# Nanobody variants against DevR (DosR)

The target is the transcriptional regulatory protein DevR (DosR) from Atribacteria.

Target sequence: MVSTTNKTIKVFLVDDNRFFLEGLAYIIATNQQLQVVGTANNGKEALKKIGEANPNVVVTDLVLPDINGIRLAKEILNKKNDVRVIVLSIYKDPEFIKAAKKVGVFAYLYKDESVDQLNRTIIEAYRSLSIQPTKKV

Starting nanobody, numbered sequentially along the chain: QVQLQESGGGLVQAGGSLRLSCAASGTFSIILVMGWYRQAPGKEREFVATILIDGSTNYADSVKGRFTISRDNAKNTVYLQMNSLKPEDTAVYYCAVVLLSDLATNYWGQGTQVTVSS

A model of the two together, with the target as the first chain:
């Protein structure tokens, strides 16, 4: 093991609650491995900004004003193969978790869990990028 | 519980200025985010500005360069200096905060009316 430089994991956050989003971005940025490279308040804005920001991990709310977060995840994953998506939601209904898994969402987490849990999951999602997932057509 | 007390609204001519204040009181931890939304009649509540505990700020495009948000962490008070006011700024202005201990819960003030006459 030769490198002493930590690699910055690029994180993009999507949520229509501006105050939650900015508070979350602040806390995530205190982690030395994580960098918030952008935020968006709706799905259309997210898709545009993600194309420019090239994040490793996208964290999205389930409910957005224009598109749901699972559909957003599907659109992101269809366009990019070097990104992971995490859904972060207040909704705990098992049917949402099943739908997220079908689309290829890496994890479904809850907003009432600690930010430390989210940070660990982001790091896991990033590390899974170096393990080439089998993509089927 | 967080209670928010807003003040400083009123009637002002276009081109004028107002300064809104919002003081937080009650039993709470660190207030991480403070800010302002506004709601005009018949419209959805819209973002105006936020300020984080470290002083970093964000503004809606419609108010950039005209509005300045600031906070006094010792007093748990947020301010909105509104300059070059336009009739389009007419709305009820709501203070909001988010606590470090519970990011998912927004606490809202009762709102203060700002009316900008032409």
């Amino acid at each position: 093991m030769v490198s002493t430089t930590n690699k910055t994991i690029k994180v993009f956050l999507v949520d229509d609650n501006r105050f939650f989003l900015e508070g979350l971005a602040y806390i995530i940025a205190t982690n030395q491995q994580l960098q918030v490279v952008g935020t968006a308040n709706n799905g259309k804005e997210a898709l545009k900004k993600i194309g420019e920001a090239n994040p490793n991990v996208v964290v999205t709310d389930l409910v957005l004003p224009d598109i749901n977060g699972i559909r957003l995840a599907k659109e992101i994953l269809n366009k990019k193969n070097d990104v992971r998506v995490i859904v972060l939601s207040i909704y705990k209904d098992p049917e949402f978790i099943k739908a997220a898994k079908k689309v290829g969402v890496f994890a479904y987490l809850y907003k009432d869990e600690s930010v430390d849990q989210l940070n660990r999951t982001i790091i896991e999602a990033y590390r899974s990028l170096s393990i080439q997932p089998t993509k089927k057509v | 519980q967080v209670q928010l007390q807003e003040s400083g609204g009123g009637l002002v001519q276009a081109g004028g200025s107002l300064r809104l204040s919002c003081a937080a009181s009650g039993t709470f931890s660190i207030i991480l985010v403070m800010g302002w939304y506004r709601q005009a009649p018949g419209k959805e509540r819209e973002f105006v500005a936020t300020i984080l505990i470290d002083g970093s700020t964000n503004y809606a495009d419609s108010v950039k360069g005209r509005f300045t948000i600031s906070r006094d962490n010792a007093k748990n008070t947020v301010y909105l200096q509104m300059n070059s006011l336009k009739p389009e700024d007419t709305a009820v202005y709501y203070c909001a905060v988010v606590l470090l201990s519970d990011l998912a819960t927004n606490y809202w003030g009762q709102g203060t009316q700002v009316t900008v006459s032409s």

All structures and outcomes here are computed, so each verdict reflects a prediction and not a laboratory measurement.

## 1. G35→A

Binder G35, in CDR1, only grazes target F19. The variant ranks far lower than the starting design and has no reliable predicted binding mode. Alanine adds just a methyl group, which suggests that there is very little room beside F19 or that the backbone here needs glycine.

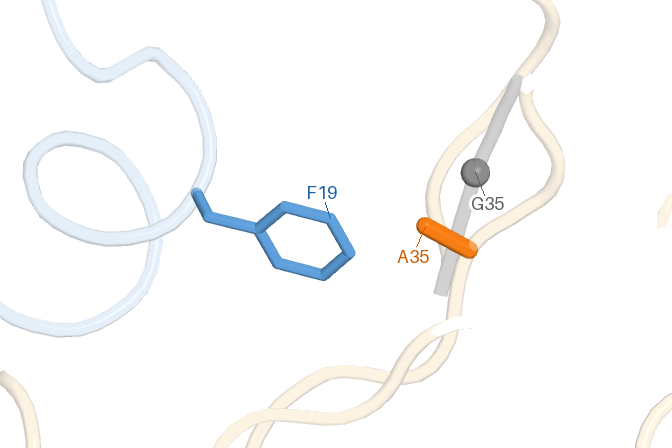
G35→A beside target F19, with the old side chain in gray, the new one in orange and target residues in blue. These views use one predicted model apiece and draw its polar contacts as dashes; the discussion ignores those that don't recur across predictions.

## 2. S29→D and N106→E

Binder S29, in CDR1, has no stable contact with the target, while N106, in CDR3, hydrogen-bonds to target N17. The modelled interaction gets stronger, and this variant becomes the running best. D29 stays out of contact, whereas E106 keeps the N17 bond and also packs against F19. Glutamate's longer reach may explain the gain, but neither change is tested alone.

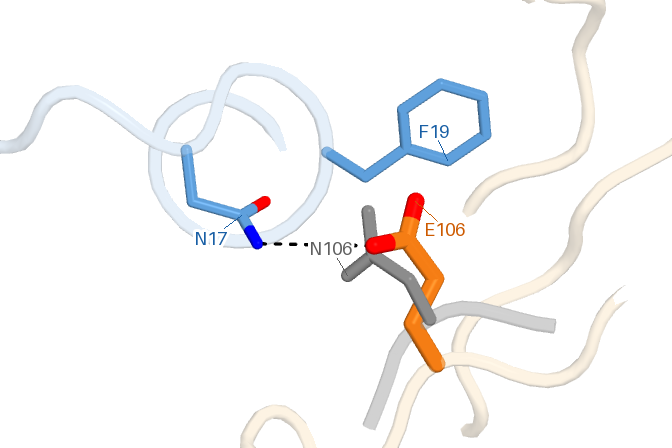
N106→E with target N17 and F19.

## 3. L103→N

Binder L103, in CDR3, rests on target helix residues F20, G23, L24 and I27. The change is expected to hurt severely, and the binder can no longer be placed with confidence. Asparagine is close to leucine in size, but its polar amide is probably a poor match for this hydrophobic patch.

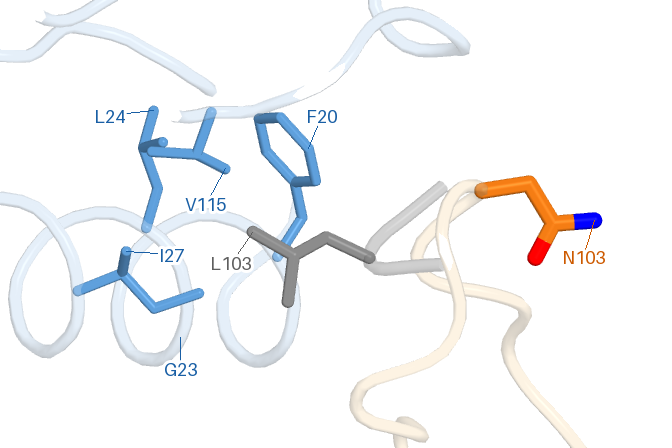
L103→N overlaid on the earlier pose, with target F20, G23, L24 and I27.

## 4. G35→T

Threonine replaces the CDR1 glycine that lightly touches target F19. This variant ranks far below the running best, with no dependable pose. A branched side chain would aggravate any crowding that alanine causes.

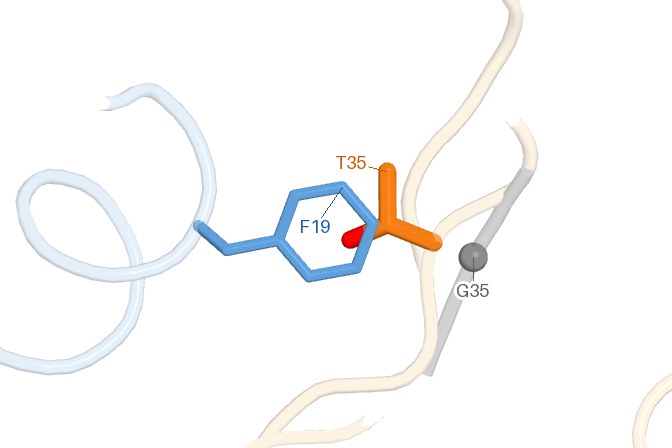
G35→T overlaid on the earlier pose, with target F19.

## 5. V33→F

Binder V33, in CDR1, packs against target F19. With phenylalanine, the modelled interaction gets much weaker and the docking is uncertain. Aromatic rings can pack well together, but the space that valine fills is probably too small for one.

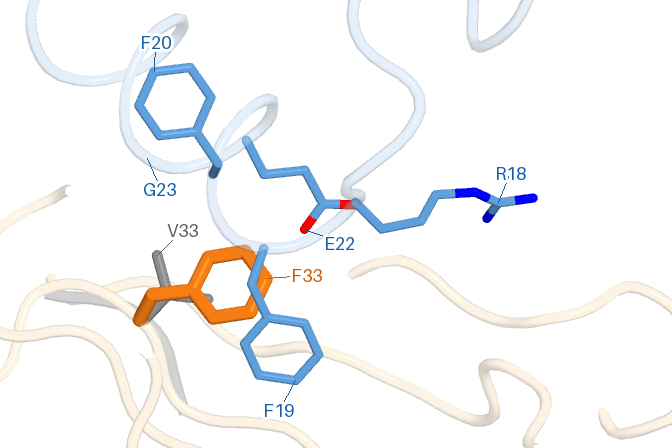
V33→F overlaid on the earlier pose, with target F19, E22 and G23.

## 6. V33→I

The same valine against target F19 now grows by a single carbon. The variant ranks lower. I33 reaches target E22 and G23 as well as F19, and binder W108 gains contact with F19, while binder N58 stops packing on E22. The extra bulk may shift a snug fit, so broader contact need not mean a better interface.

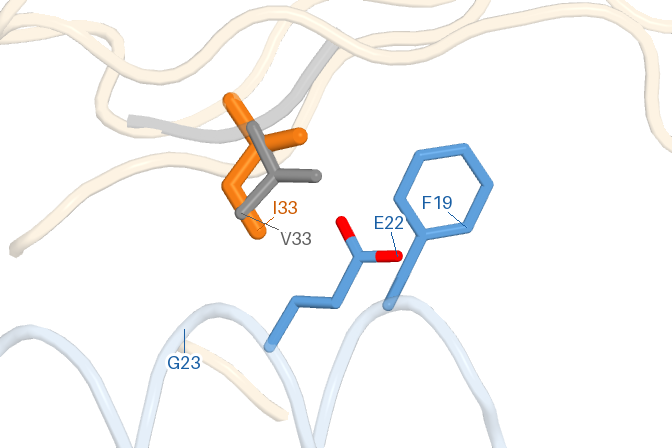
V33→I with target F19, E22 and G23.

## 7. L52→N

Binder L52, in CDR2, lies against target E22 and Y26. This change is expected to hurt. N52 hydrogen-bonds to the E22 backbone but gives up leucine's packing. Binder T50 also loses its bond and packing with E22, and N58 its packing there. The new bond probably cannot replace a well-fitted nonpolar contact with Y26.

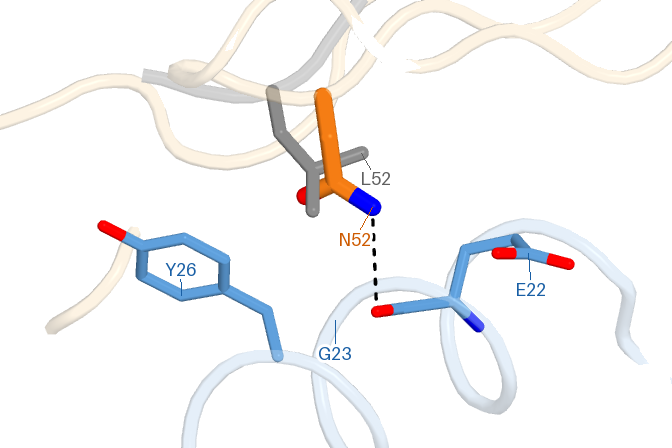
L52→N with target E22, G23 and Y26.

## 8. I53→E and L103→F

Binder I53, in CDR2, packs on target Y26, and L103 covers target F20, G23, L24 and I27. Together the changes rank far lower. E53 trades packing for a hydrogen bond to Y26. F103 keeps F20 and I27 and reaches V115, but leaves G23 and L24. Lost nonpolar contact with Y26, a poorly seated ring, or both could be responsible.

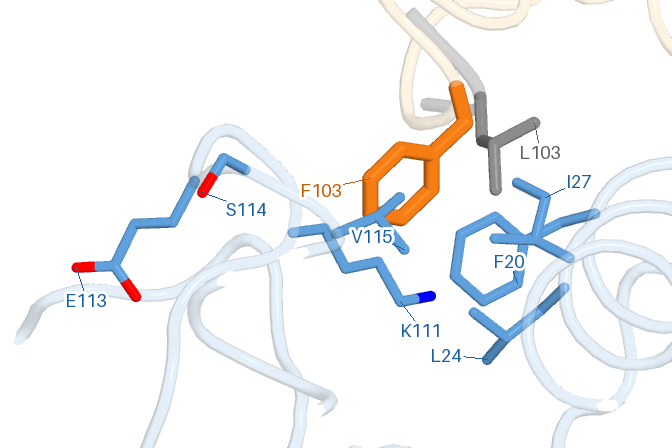
L103→F with target residues including F20, L24, I27 and V115.

## 9. S56→T

Binder S56, in CDR2, makes no persistent contact with the target. The change is expected to help, and the variant takes over as the running best. T56 makes no such contact either, so the contacts do not explain the gain.

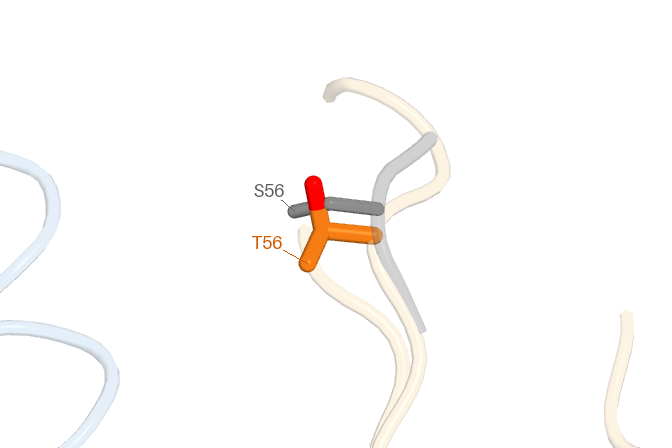
S56→T, with no target residue near enough to draw.

## 10. L52→I and V98→A

In the running best, binder L52 packs on target Y26, and V98, in CDR3, on target F19. The modelled interaction gets weaker. I52 touches both E22 and Y26, but A98 only brushes F19, and binder framework residue F47 loses its contact with that ring. Looser packing around F19 is a plausible cause, although isoleucine's different branching may also contribute.

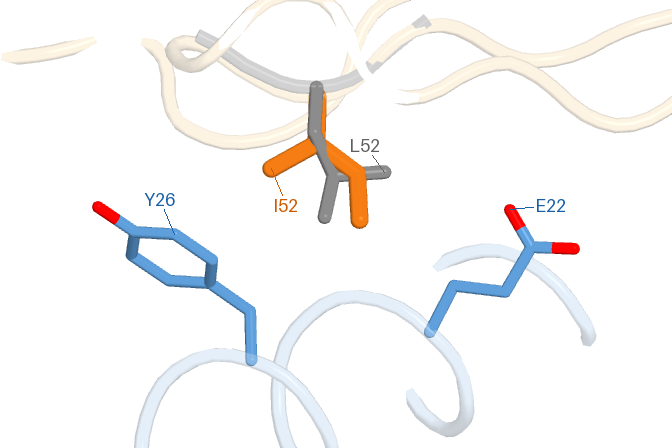
L52→I with target E22 and Y26.

## 11. V98→L

Leucine replaces the CDR3 valine that packs on target F19. The variant ranks below the running best. L98 touches F19 and F20, and binder A104 gains contact with target D112. However, binder T50 stops packing on target E22, and L103 on G23. The longer side chain seems to redistribute contacts without improving the fit.

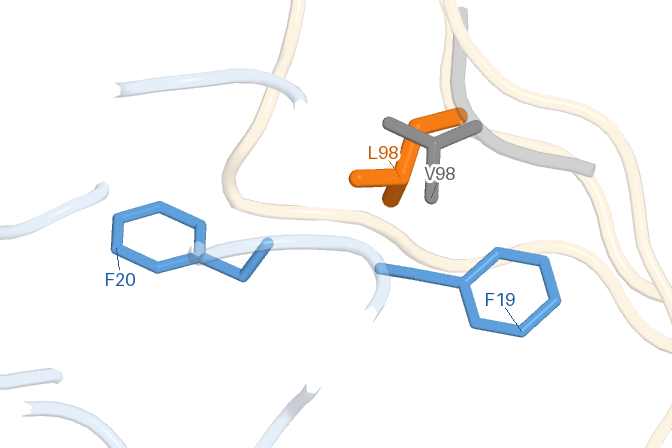
V98→L with target F19 and F20.

## 12. T50→S and L103→N

Binder T50, in CDR2, packs on target F19 and E22 and hydrogen-bonds to E22, while L103 occupies the patch around target F20 and L24. The pair is expected to hurt greatly, and no trustworthy pose emerges. L103→N alone has the same effect in variant 3, so little can be concluded about serine at position 50.

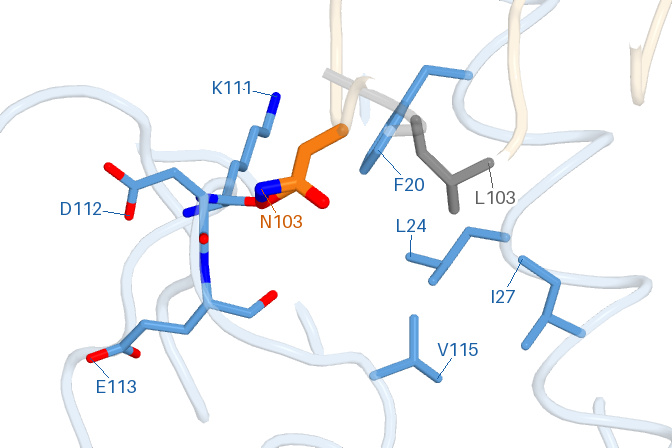
L103→N with target residues including F20, L24 and I27.

## 13. D54→L

Binder D54, in CDR2, packs against target Y26. With leucine, the variant ranks far lower and its placement on the target is unreliable. Leucine might seem a natural partner for an aromatic ring, and the contacts offer no explanation. Aspartate often stabilizes tight turns, so it may help hold CDR2 in shape.

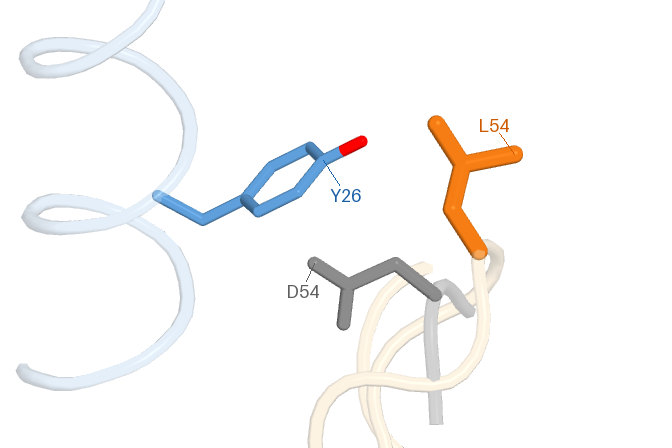
D54→L with target Y26.

## 14. G35→Y

A large aromatic side chain replaces the CDR1 glycine at the edge of target F19. The modelled interaction gets far weaker, again without a credible pose. Alanine, threonine and tyrosine differ in size and polarity yet fare alike, which suggests that this position has no room for a side chain.

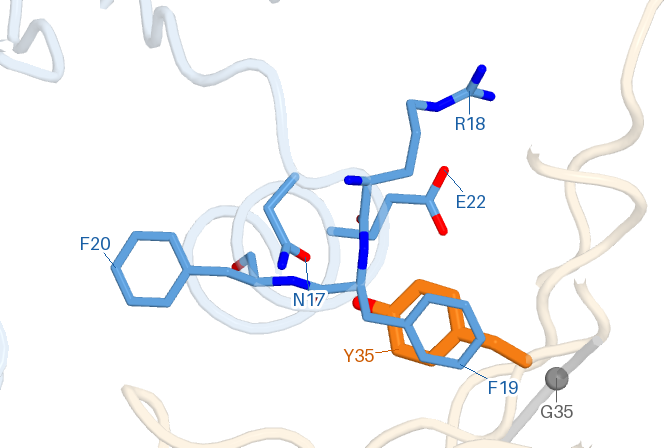
G35→Y overlaid on the earlier pose, with target N17, R18, F19, F20 and E22.

## 15. N58→S

Binder N58, in CDR2, hydrogen-bonds to and packs on target E22. The variant ranks higher and becomes the running best. S58 bonds to target R18 instead, and binder T50 loses both its bond and its packing with E22. The small hydroxyl side chain may allow a better fit near R18, and these E22 hydrogen bonds appear dispensable.

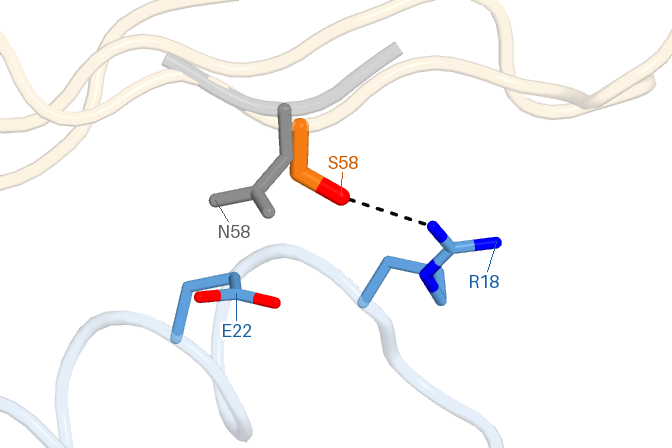
N58→S with target R18 and E22.

## 16. V98→L

Binder V98, still against target F19, is changed to leucine in the design that now carries S58. The ranking is essentially unchanged, and the running best keeps valine. L98 packs on F19, binder A104 again gains target D112, and L103 again loses G23. The penalty in variant 11 may be absent because T50 no longer has an E22 contact to lose.

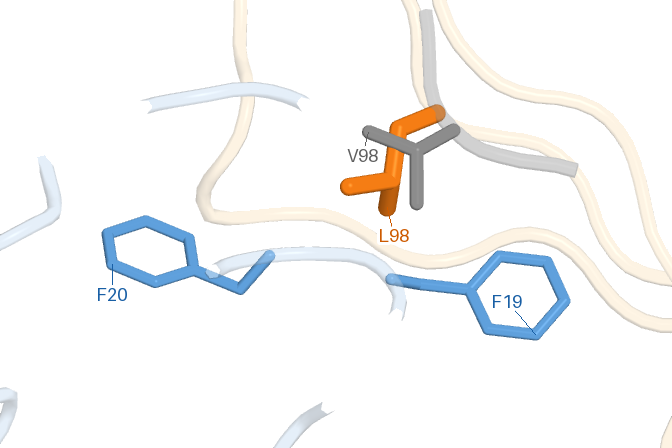
V98→L with target F19 and F20.

## 17. S101→A

Binder S101, in CDR3, has no lasting contact with the target. The modelled interaction stays about the same, and the change is not carried forward. A101 is also out of contact, consistent with the serine hydroxyl contributing little.

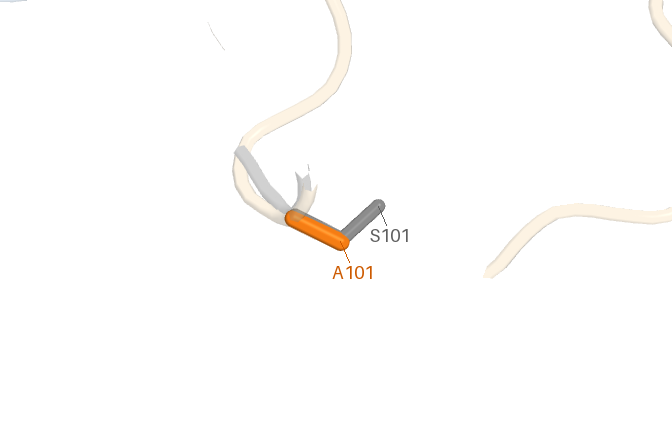
S101→A, with no target residue within drawing range.

## The best design

Variant 15 is the best overall, carrying S29→D, S56→T, N58→S and N106→E. It ranks far higher than the starting design, and its interface is predicted with confidence.

Final sequence: QVQLQESGGGLVQAGGSLRLSCAASGTFDIILVMGWYRQAPGKEREFVATILIDGTTSYADSVKGRFTISRDNAKNTVYLQMNSLKPEDTAVYYCAVVLLSDLATEYWGQGTQVTVSS

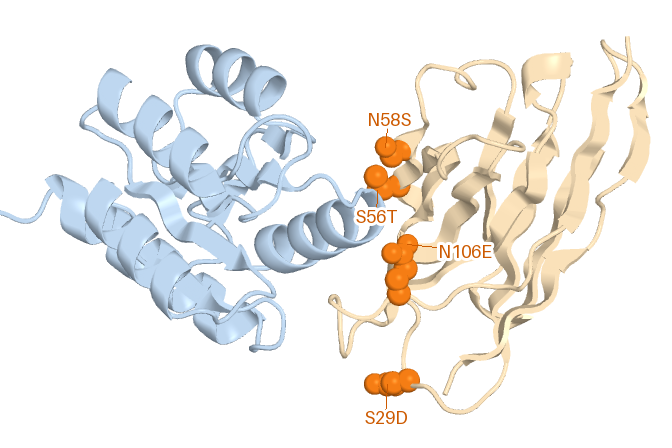
The final complex, with the target in pale blue, the binder in pale orange and side chains that differ from the start as orange spheres.

## What this target wants from a binder

The predictions favor close nonpolar packing around target F19, supplied by binder V33, Y37, F47, T50, A96 and V98. Size matters here. Glycine is preferred at 35, where every replacement tried is expected to hurt greatly, and valine at 33. At 98, leucine at best matches valine.

Target F20, G23, L24 and I27 form a hydrophobic patch that suits binder L103, with L32 and L100 packing alongside. Target Y26 is met by binder L32, L52, I53 and D54. The predictions favor keeping leucine at 52 and 103 and aspartate at 54. Isoleucine is also the safer choice at 53, although its replacement is tested only in a pair.

Polar groups are favored at the margins, where binder S58 bonds to target R18 and E106 to target N17, though the gain with E106 cannot be separated from S29→D. Threonine at 56 is favored without any direct contact. Overall, the predictions argue against crowding F19, exchanging well-fitted hydrophobic side chains for polar ones, and assuming that more contacts make a better design.